The site on this Mycobacteriales tail assembly chaperone poses a mixed chemical problem. Its largely helical surface interleaves hydrophobic side chains with glutamates, glutamines and arginines, so a binder, here an antibody Fv, has to cover greasy patches without stranding the polar groups between them. Every structure and binding outcome below comes from computation rather than experiment.

Target sequence: MTEKFHYTVGKKKITLPRFGNLPFGVIRKIRKLDEVEQLFTLFELVLDNDPDTLAIIDTMEQEAVQELIVAWQKDSGVTVGESEESADS

Starting design: VH: EVQLVQSGAEVKKPGSSVKVSCKASGYTSYYSVISWVRQAPGQGLEWMGEIIIGLGTTYYAQKFQGRVTITADESTSTAYMELSSLRSEDTAVYYCARVSFLLNYFDYWGQGTLVTVSS VL: NFMLTQPHSVSESPGKTVTISCTRSSGNVGILFIQWYQQRPGSAPTTVIYRAIFRFSGVPDRFSGSIDSSSNSASLTISGLKTEDEADYYCQSYDLSEGRAVFGGGTKLTVL

The predicted pose of the binder on its target:
Amino acid sequence: MTEKFHYTVGKKKITLPRFGNLPFGVIRKIRKLDEVEQLFTLFELVLDNDPDTLAIIDTMEQEAVQELIVAWQKDSGVTVGESEESADS
Amino acid sequence: EVQLVQSGAEVKKPGSSVKVSCKASGYTSYYSVISWVRQAPGQGLEWMGEIIIGLGTTYYAQKFQGRVTITADESTSTAYMELSSLRSEDTAVYYCARVSFLLNYFDYWGQGTLVTVSS
Amino acid sequence: NFMLTQPHSVSESPGKTVTISCTRSSGNVGILFIQWYQQRPGSAPTTVIYRAIFRFSGVPDRFSGSIDSSSNSASLTISGLKTEDEADYYCQSYDLSEGRAVFGGGTKLTVL
């Protein structure tokens, strides 16, 4: 099983693939978009088969979304055997 | 297209401080990240720190921790870098650059600000 | 913490191909986050390659990036070398866990 990124939004938990494991196809599709459109398109591509998680993210305020992205990226800056992302979120 | 315009060159005495501004024009967003990089004469690029505009979160290189302060004014799309306790080795060109929030690279660079520290 | 190591200088004739290496001292994940910047004398840096292989907007396709994970390195390749390519080239990576950018020492490209 591919390792996942887990994050808590209020009392709900969400799961995303690791940021570092995103396919090049995702990067190829978003790279020419402006920053706001990149963000929307990234979540739509990653969560294409998970509308419940997308719906949770849709309820988040801008600052909370930024915090999620920072935590998600930090998780991919580590190697196997480092702390879980939840310790830093 | 985003353009970053920095404040003009400065001449400073040792022990003083300098504050360089970096105004983003064109298309910018709440998610923008501004990084600061300096280059001493004949030397390479040296990262100083950055700010995540929307969060106000800052990261500083250990070498500059305690001497550098990076701030931003979201309403004017302007970031600031202040370096205190200046020494002659702080003579350099100081660049700001925007960091792509999701792709983590410097996409646009300011023109640079020469700061000369001399008696 | 890691370092990025580049050759100090490289040179080649117009029309030829040059390759500039960037070797990461430790860890393998950061190779995919290698960027390349060009700096002509007296000018600000400009972005050439991001995420190891993608060209920035307006960069000619004779510039390309590649990865060699076995040597823990990335490379910038410039084919059809032109005199205007004479510049300093810097690789860079982020340590995302620390929120820190790391630059290579730079490579001076001379076009003879």

H: and L: mark the binder's heavy and light chains, and residues without a prefix belong to the target. Numbering is sequential along each chain and follows no antibody scheme.

In the starting model, H:S29 and H:S32 hydrogen-bond to E35, which also forms a salt bridge with H:R98. CDR-H3 lays H:F101, H:L102 and H:L103 against the target's helices, while L:Y50 and L:F54 rest on R31.

## Candidate 1

H:I52->F in CDR-H2 and H:N104->L in CDR-H3 are assessed together, and the variant is predicted to bind about as strongly as the starting design. The isoleucine only grazes Q66 and V70, whereas the larger phenylalanine packs against V70. H:L104 stays as marginal to F19 and Q73 as the asparagine.

Elsewhere, H:Y59 picks up K74, L:V29 reaches V80 and L:F33 meets G20, but H:F101 loses V70. The gains and the loss may offset each other. Neither change is kept.

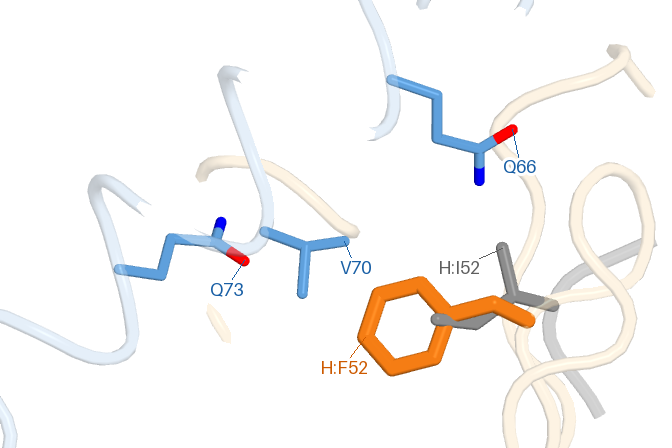
H:I52->F beside Q66, V70 and Q73, with the old side chain gray, the new one orange and target residues blue. The close-ups each come from a single predicted structure, whose polar contacts are dashed; only those that persist from model to model count as bonds in the text.

## Candidate 2

For H:I53->L in CDR-H2, predicted binding is lower. The isoleucine has no steady contact with the target, and the variant cannot be placed reliably, so contacts do not explain the loss. The beta-branched side chain may help shape the loop. H:I53 stays.

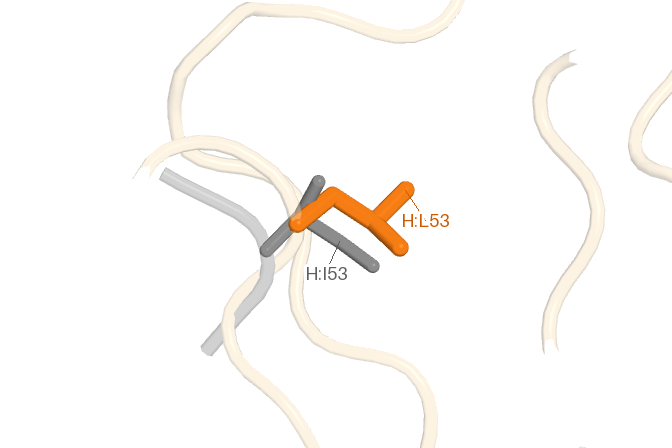
H:I53->L overlaid on the earlier design's pose, with no target residue near enough to draw.

## Candidate 3

The modelled outcome of H:S32->R in CDR-H1 with L:R51->T in CDR-L2 is a large loss of engagement. H:S32 originally hydrogen-bonds to E35, and L:R51 brushes F19 and I27. The variant has no dependable binding geometry.

Arginine complements glutamate in charge, but it may be too long for the serine's place, particularly with H:R98 already on E35. Either change could be responsible, and both are dropped.

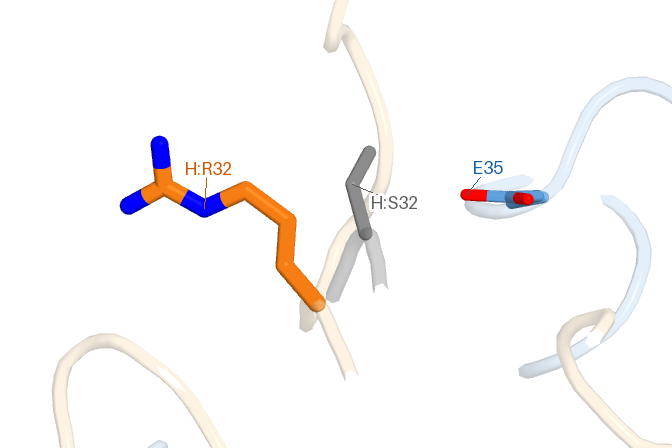
H:S32->R beside target E35.

## Candidate 4

The binder with L:L96->I in CDR-L3 is predicted to underperform the starting design by a wide margin. Leucine lies against Q73, while the isoleucine variant finds no convincing fit. The two are isomers, which points to shape as the cause: branching next to the backbone may crowd the loop or misdirect the side chain. L:L96 stays.

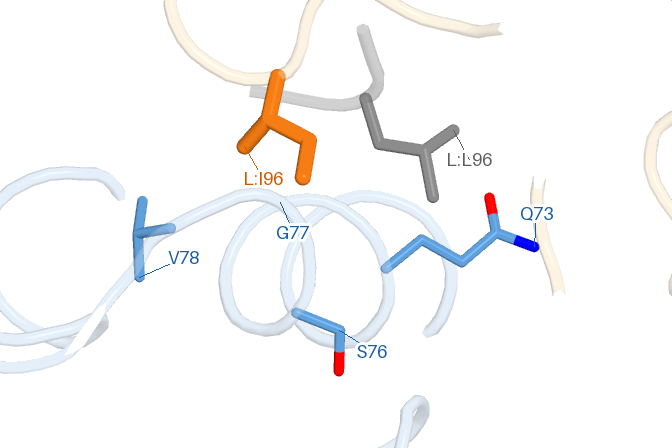
L:L96->I overlaid on the earlier pose, with target Q73, S76, G77 and V78.

## Candidate 5

For H:Y59->N in CDR-H2, the model gives severely impaired binding. The tyrosine only skims V70, yet with asparagine the complex becomes uncertain. So light a contact hardly accounts for the loss, though the ring may also support neighbouring binder residues. The change is discarded.

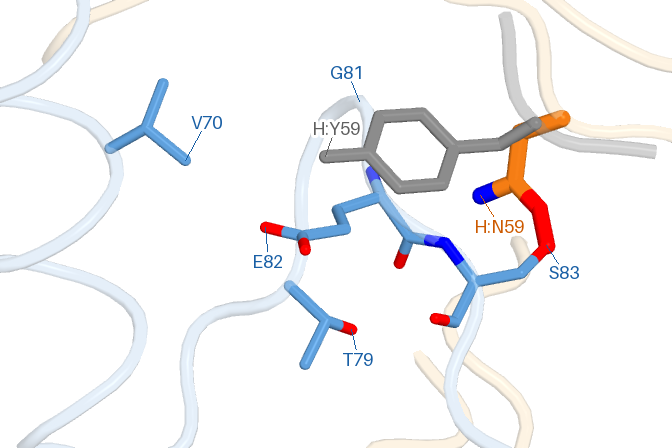
H:Y59->N with target V70, T79, G81, E82 and S83.

## Candidate 6

H:S29->E in CDR-H1 greatly compromises predicted affinity. The serine hydrogen-bonds to E35, and no trustworthy pose emerges once it is replaced. Glutamate cannot ordinarily donate a side-chain hydrogen bond, and it would probably put one negative charge beside another. H:S29 stays.

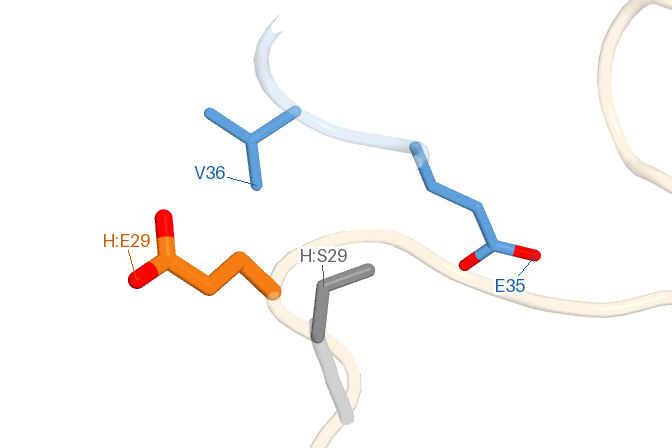
H:S29->E beside target E35 and V36.

## Candidate 7

L:R51->W in CDR-L2 is assessed, and the variant is expected to bind less strongly than the starting design. The arginine makes glancing contact with F19 and I27, but the tryptophan's contacts cannot be assigned with confidence.

Hydrophobic neighbours might seem to invite an indole. However, both this and the earlier threonine variant give up a flexible, charged side chain, which may suit the position better. L:R51 stays.

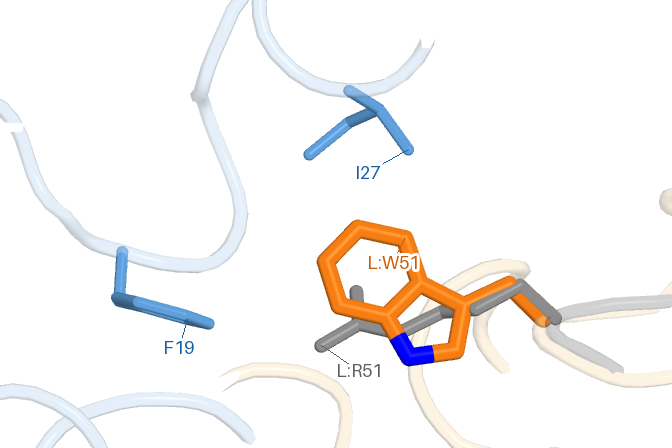
L:R51->W beside target F19 and I27.

## Candidate 8

For H:L55->F in CDR-H2, computed binding is much lower. Leucine nestles against E63, Q66 and E67, polar residues whose methylene groups still offer a packing surface. The phenylalanine variant has no well-defined placement, possibly because a broad, rigid ring fits this surface poorly. H:L55 stays.

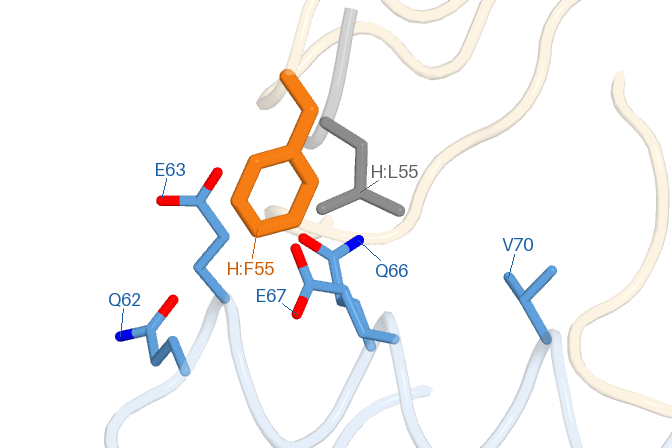
H:L55->F overlaid on the earlier pose, with target Q62, E63, Q66, E67 and V70.

## Candidate 9

The predicted result of the framework change L:Y50->K is a steep loss of engagement. Tyrosine rests on R31, and the lysine variant yields no reliable complex. An aromatic ring is a good partner for arginine, so the change plausibly trades favourable packing for repulsion between positive charges. The starting design remains the best design so far.

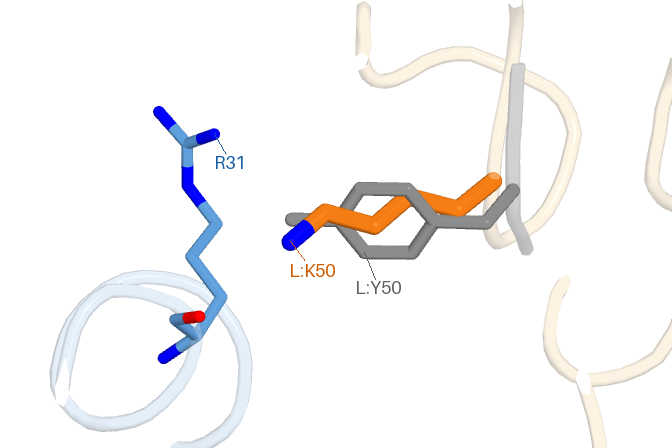
L:Y50->K overlaid on the earlier pose, with target R31.

## Candidate 10

The binder with H:N104->L in CDR-H3 and L:I31->S in CDR-L1 is predicted to outbind the starting design. Where asparagine scarcely reaches F19 and Q73, leucine now packs against Q73. Neither L:I31 nor L:S31 touches the target consistently. Elsewhere, L:F33 gains F19, L:R51 settles onto I27, and L:R55 forms a backbone hydrogen bond with R31.

Leucine may extend the nonpolar face of CDR-H3, but it brings no net gain alongside H:I52->F in candidate 1, and neither change here is tested alone. Both are carried forward.

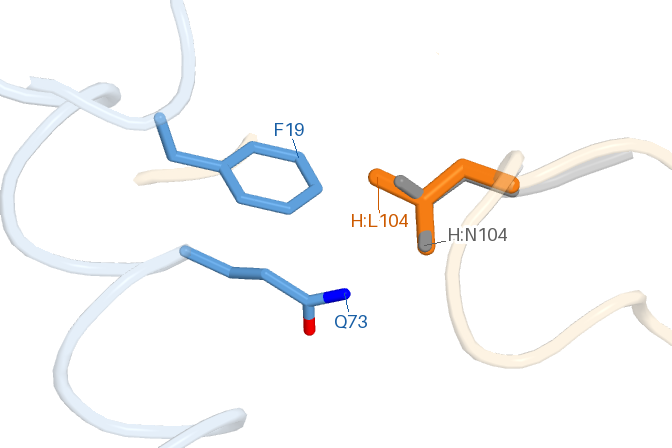
H:N104->L beside target F19 and Q73.

## Candidate 11

For H:L102->Q in CDR-H3 with L:G27->R in CDR-L1, the model gives sharply impaired binding relative to candidate 10. H:L102 sits among Q38, L39, L42 and I69, while L:G27 has no lasting target contact. The variant's position on the target is unresolved.

Burying an amide in this mostly hydrophobic patch is a likely cost, although replacing glycine could also strain CDR-L1. Both changes are dropped.

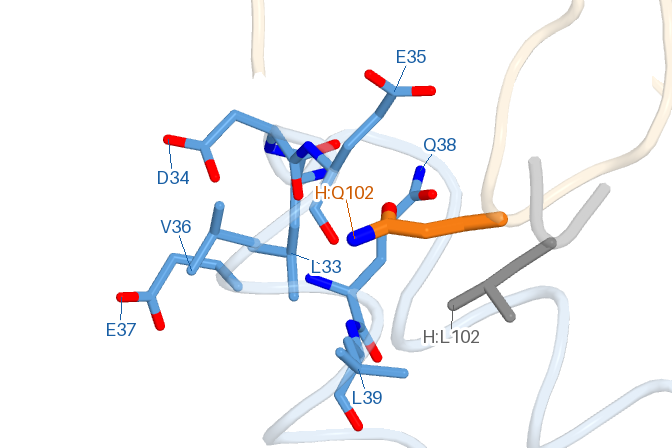
H:L102->Q overlaid on the earlier pose, with target L33, D34, E35, V36, E37, Q38 and L39.

## Candidate 12

Together, L:R55->Q in CDR-L2 and L:L96->T in CDR-L3 heavily compromise predicted affinity. In the best design so far, L:R55 has its backbone hydrogen bond with R31, and L:L96 leans on S76. The variant gives no dependable contacts to compare.

Threonine, like the isoleucine of candidate 4, is beta-branched, so the same shape problem may recur, though the glutamine's share is unknown. Neither change is kept.

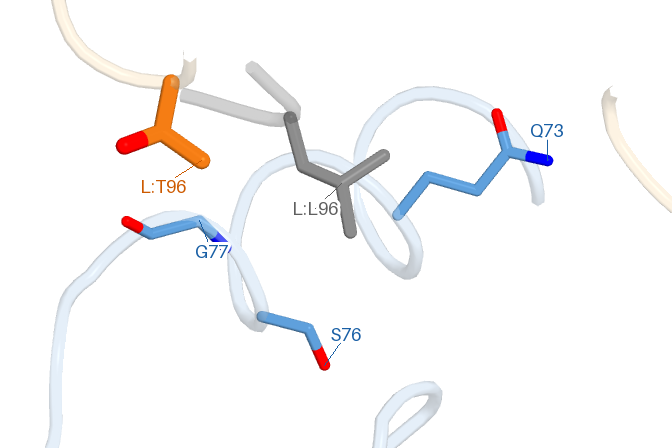
L:L96->T overlaid on the earlier pose, with target Q73, S76 and G77.

## Candidate 13

H:T57->R in CDR-H2 is assessed, and the variant is predicted to bind more strongly than the best design so far. Threonine makes no stable target contact, whereas arginine forms a salt bridge with E67. Its length apparently brings a positive charge to the carboxylate without sacrificing an existing interaction. The change is carried forward.

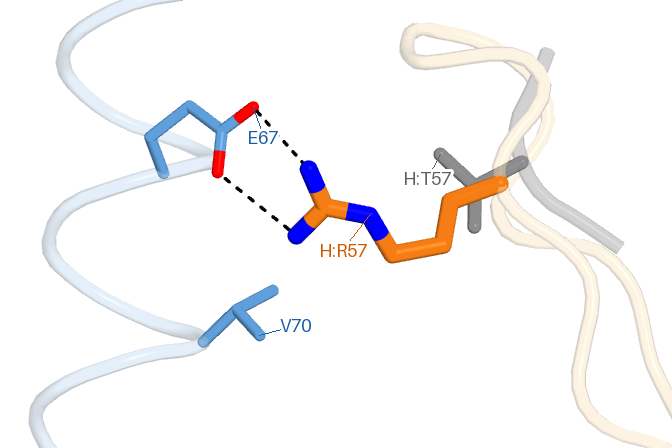
H:T57->R beside target E67 and V70.

## Candidate 14

For L:F54->L in CDR-L2, modelled binding is lower than for candidate 13. Phenylalanine spans F24, I27, R28 and R31, while leucine retains only F24 and R31. The hydrogen bonds that L:Y50 and L:R55 make with R31 also disappear. The ring seems both to cover this helix and to hold R31 where its other partners can reach it. L:F54 stays.

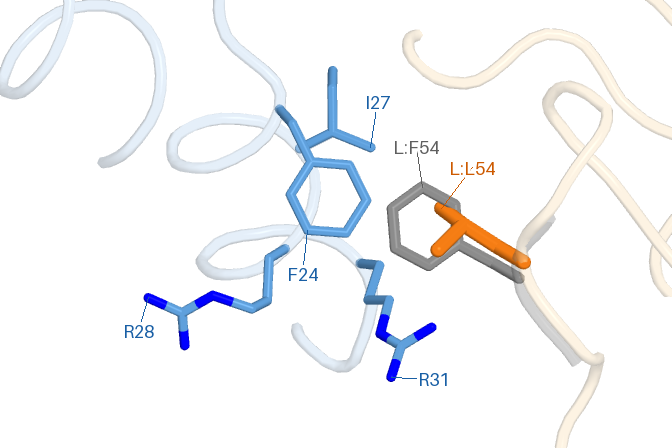
L:F54->L with target F24, I27, R28 and R31.

## Candidate 15

The computed outcome of L:G99->R in CDR-L3 is a large improvement in engagement. Glycine has no persistent contact, but arginine hydrogen-bonds to Q73, and nearby L:S97 gains packing against G77. A guanidinium group is a good donor for a glutamine's oxygen atoms, and replacing glycine may also steady the loop. The change joins the best design so far.

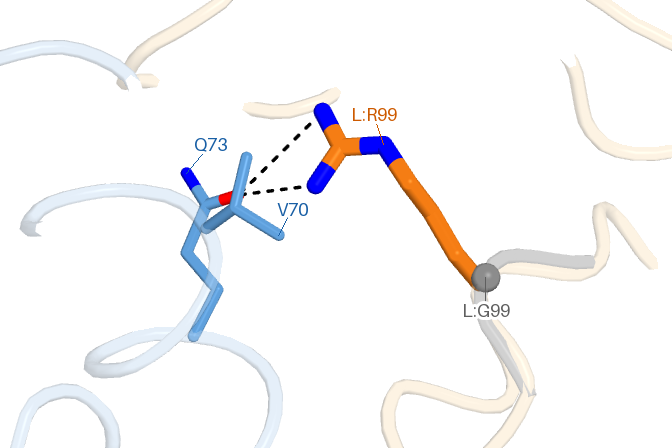
L:G99->R beside target V70 and Q73.

## Candidate 16

The binder with H:Y59->K in CDR-H2 is expected to underperform candidate 15. Lysine loses the tyrosine's faint contact with V70 and finds no steady replacement, although H:Y30 gains a backbone hydrogen bond with Q66. With both asparagine and lysine faring worse, a structural role for the ring looks plausible, but the contacts do not establish it. H:Y59 stays.

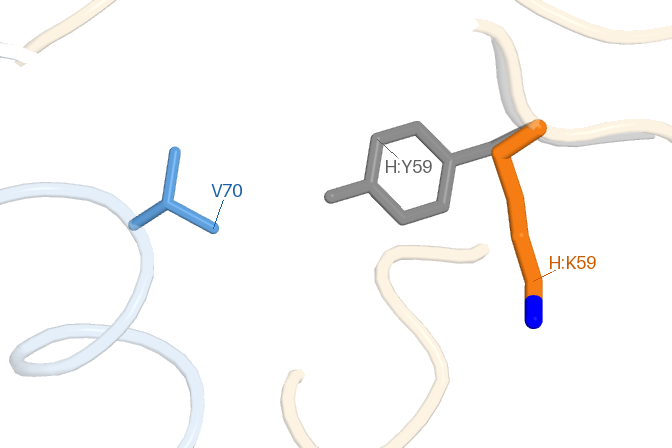
H:Y59->K beside target V70.

## Candidate 17

For H:L55->I in CDR-H2, the model gives essentially unaltered binding. Isoleucine preserves the packing against E63, Q66 and E67. Backbone hydrogen bonds with Q66 appear at H:I55, H:Y30 and H:I53, without a clear net benefit. Taken with candidate 8, this suggests that the position tolerates different branching better than aromatic bulk. H:L55 stays.

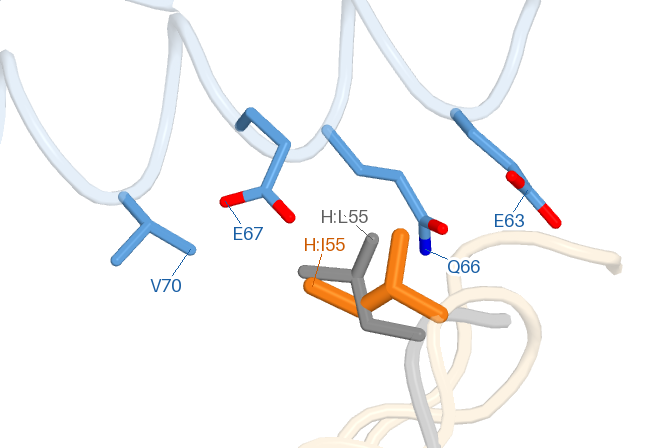
H:L55->I with target E63, Q66, E67 and V70.

## The resulting design

Candidate 15 is the best overall, carrying H:T57->R, H:N104->L, L:I31->S and L:G99->R. It is predicted to bind far better than the starting design, and its interface is modelled with confidence.

Final design: VH: EVQLVQSGAEVKKPGSSVKVSCKASGYTSYYSVISWVRQAPGQGLEWMGEIIIGLGRTYYAQKFQGRVTITADESTSTAYMELSSLRSEDTAVYYCARVSFLLLYFDYWGQGTLVTVSS VL: NFMLTQPHSVSESPGKTVTISCTRSSGNVGSLFIQWYQQRPGSAPTTVIYRAIFRFSGVPDRFSGSIDSSSNSASLTISGLKTEDEADYYCQSYDLSERRAVFGGGTKLTVL

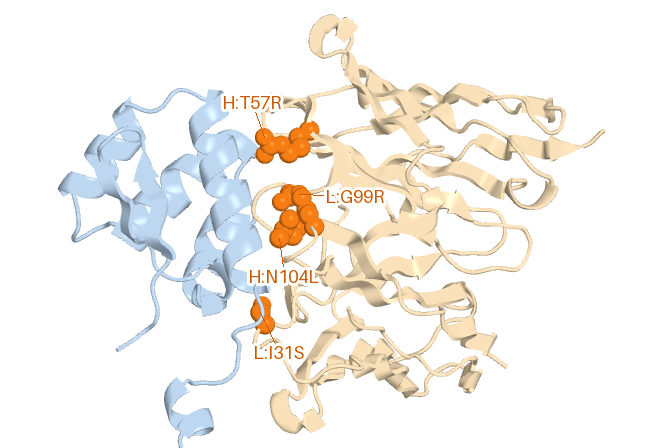
The whole final complex, with the target pale blue, the binder pale orange and side chains that differ from the start as orange spheres.

## What this target wants

The predictions favour a hydrophobic CDR-H3 surrounded by well-placed polar partners. H:F101 covers I69 and V70, H:L102 meets L39 and L42, H:L103 lies on I27 and I30, and H:L104 reaches F19 and Q73. Aromatic rings are preferred at L:Y50 and L:F54 around R31, while H:Y30 and H:Y31 rest on Q66. A leucine-sized aliphatic side chain suits H:L55.

Among polar contacts, the models favour keeping the small donors H:S29 and H:S32 with H:R98 around E35. They also favour arginine at two initially unengaged positions, H:R57 for E67 and L:R99 for Q73.

The predictions argue against an acid facing E35, lysine facing R31, bulky rings at H:L55 or L:R51, and beta-branching at L:L96. A polar replacement for H:L102 and a long side chain at H:S32 are also suspect, though that evidence comes from paired changes. H:I53 and H:Y59 appear best retained, since little contact with the target does not make a position free to change.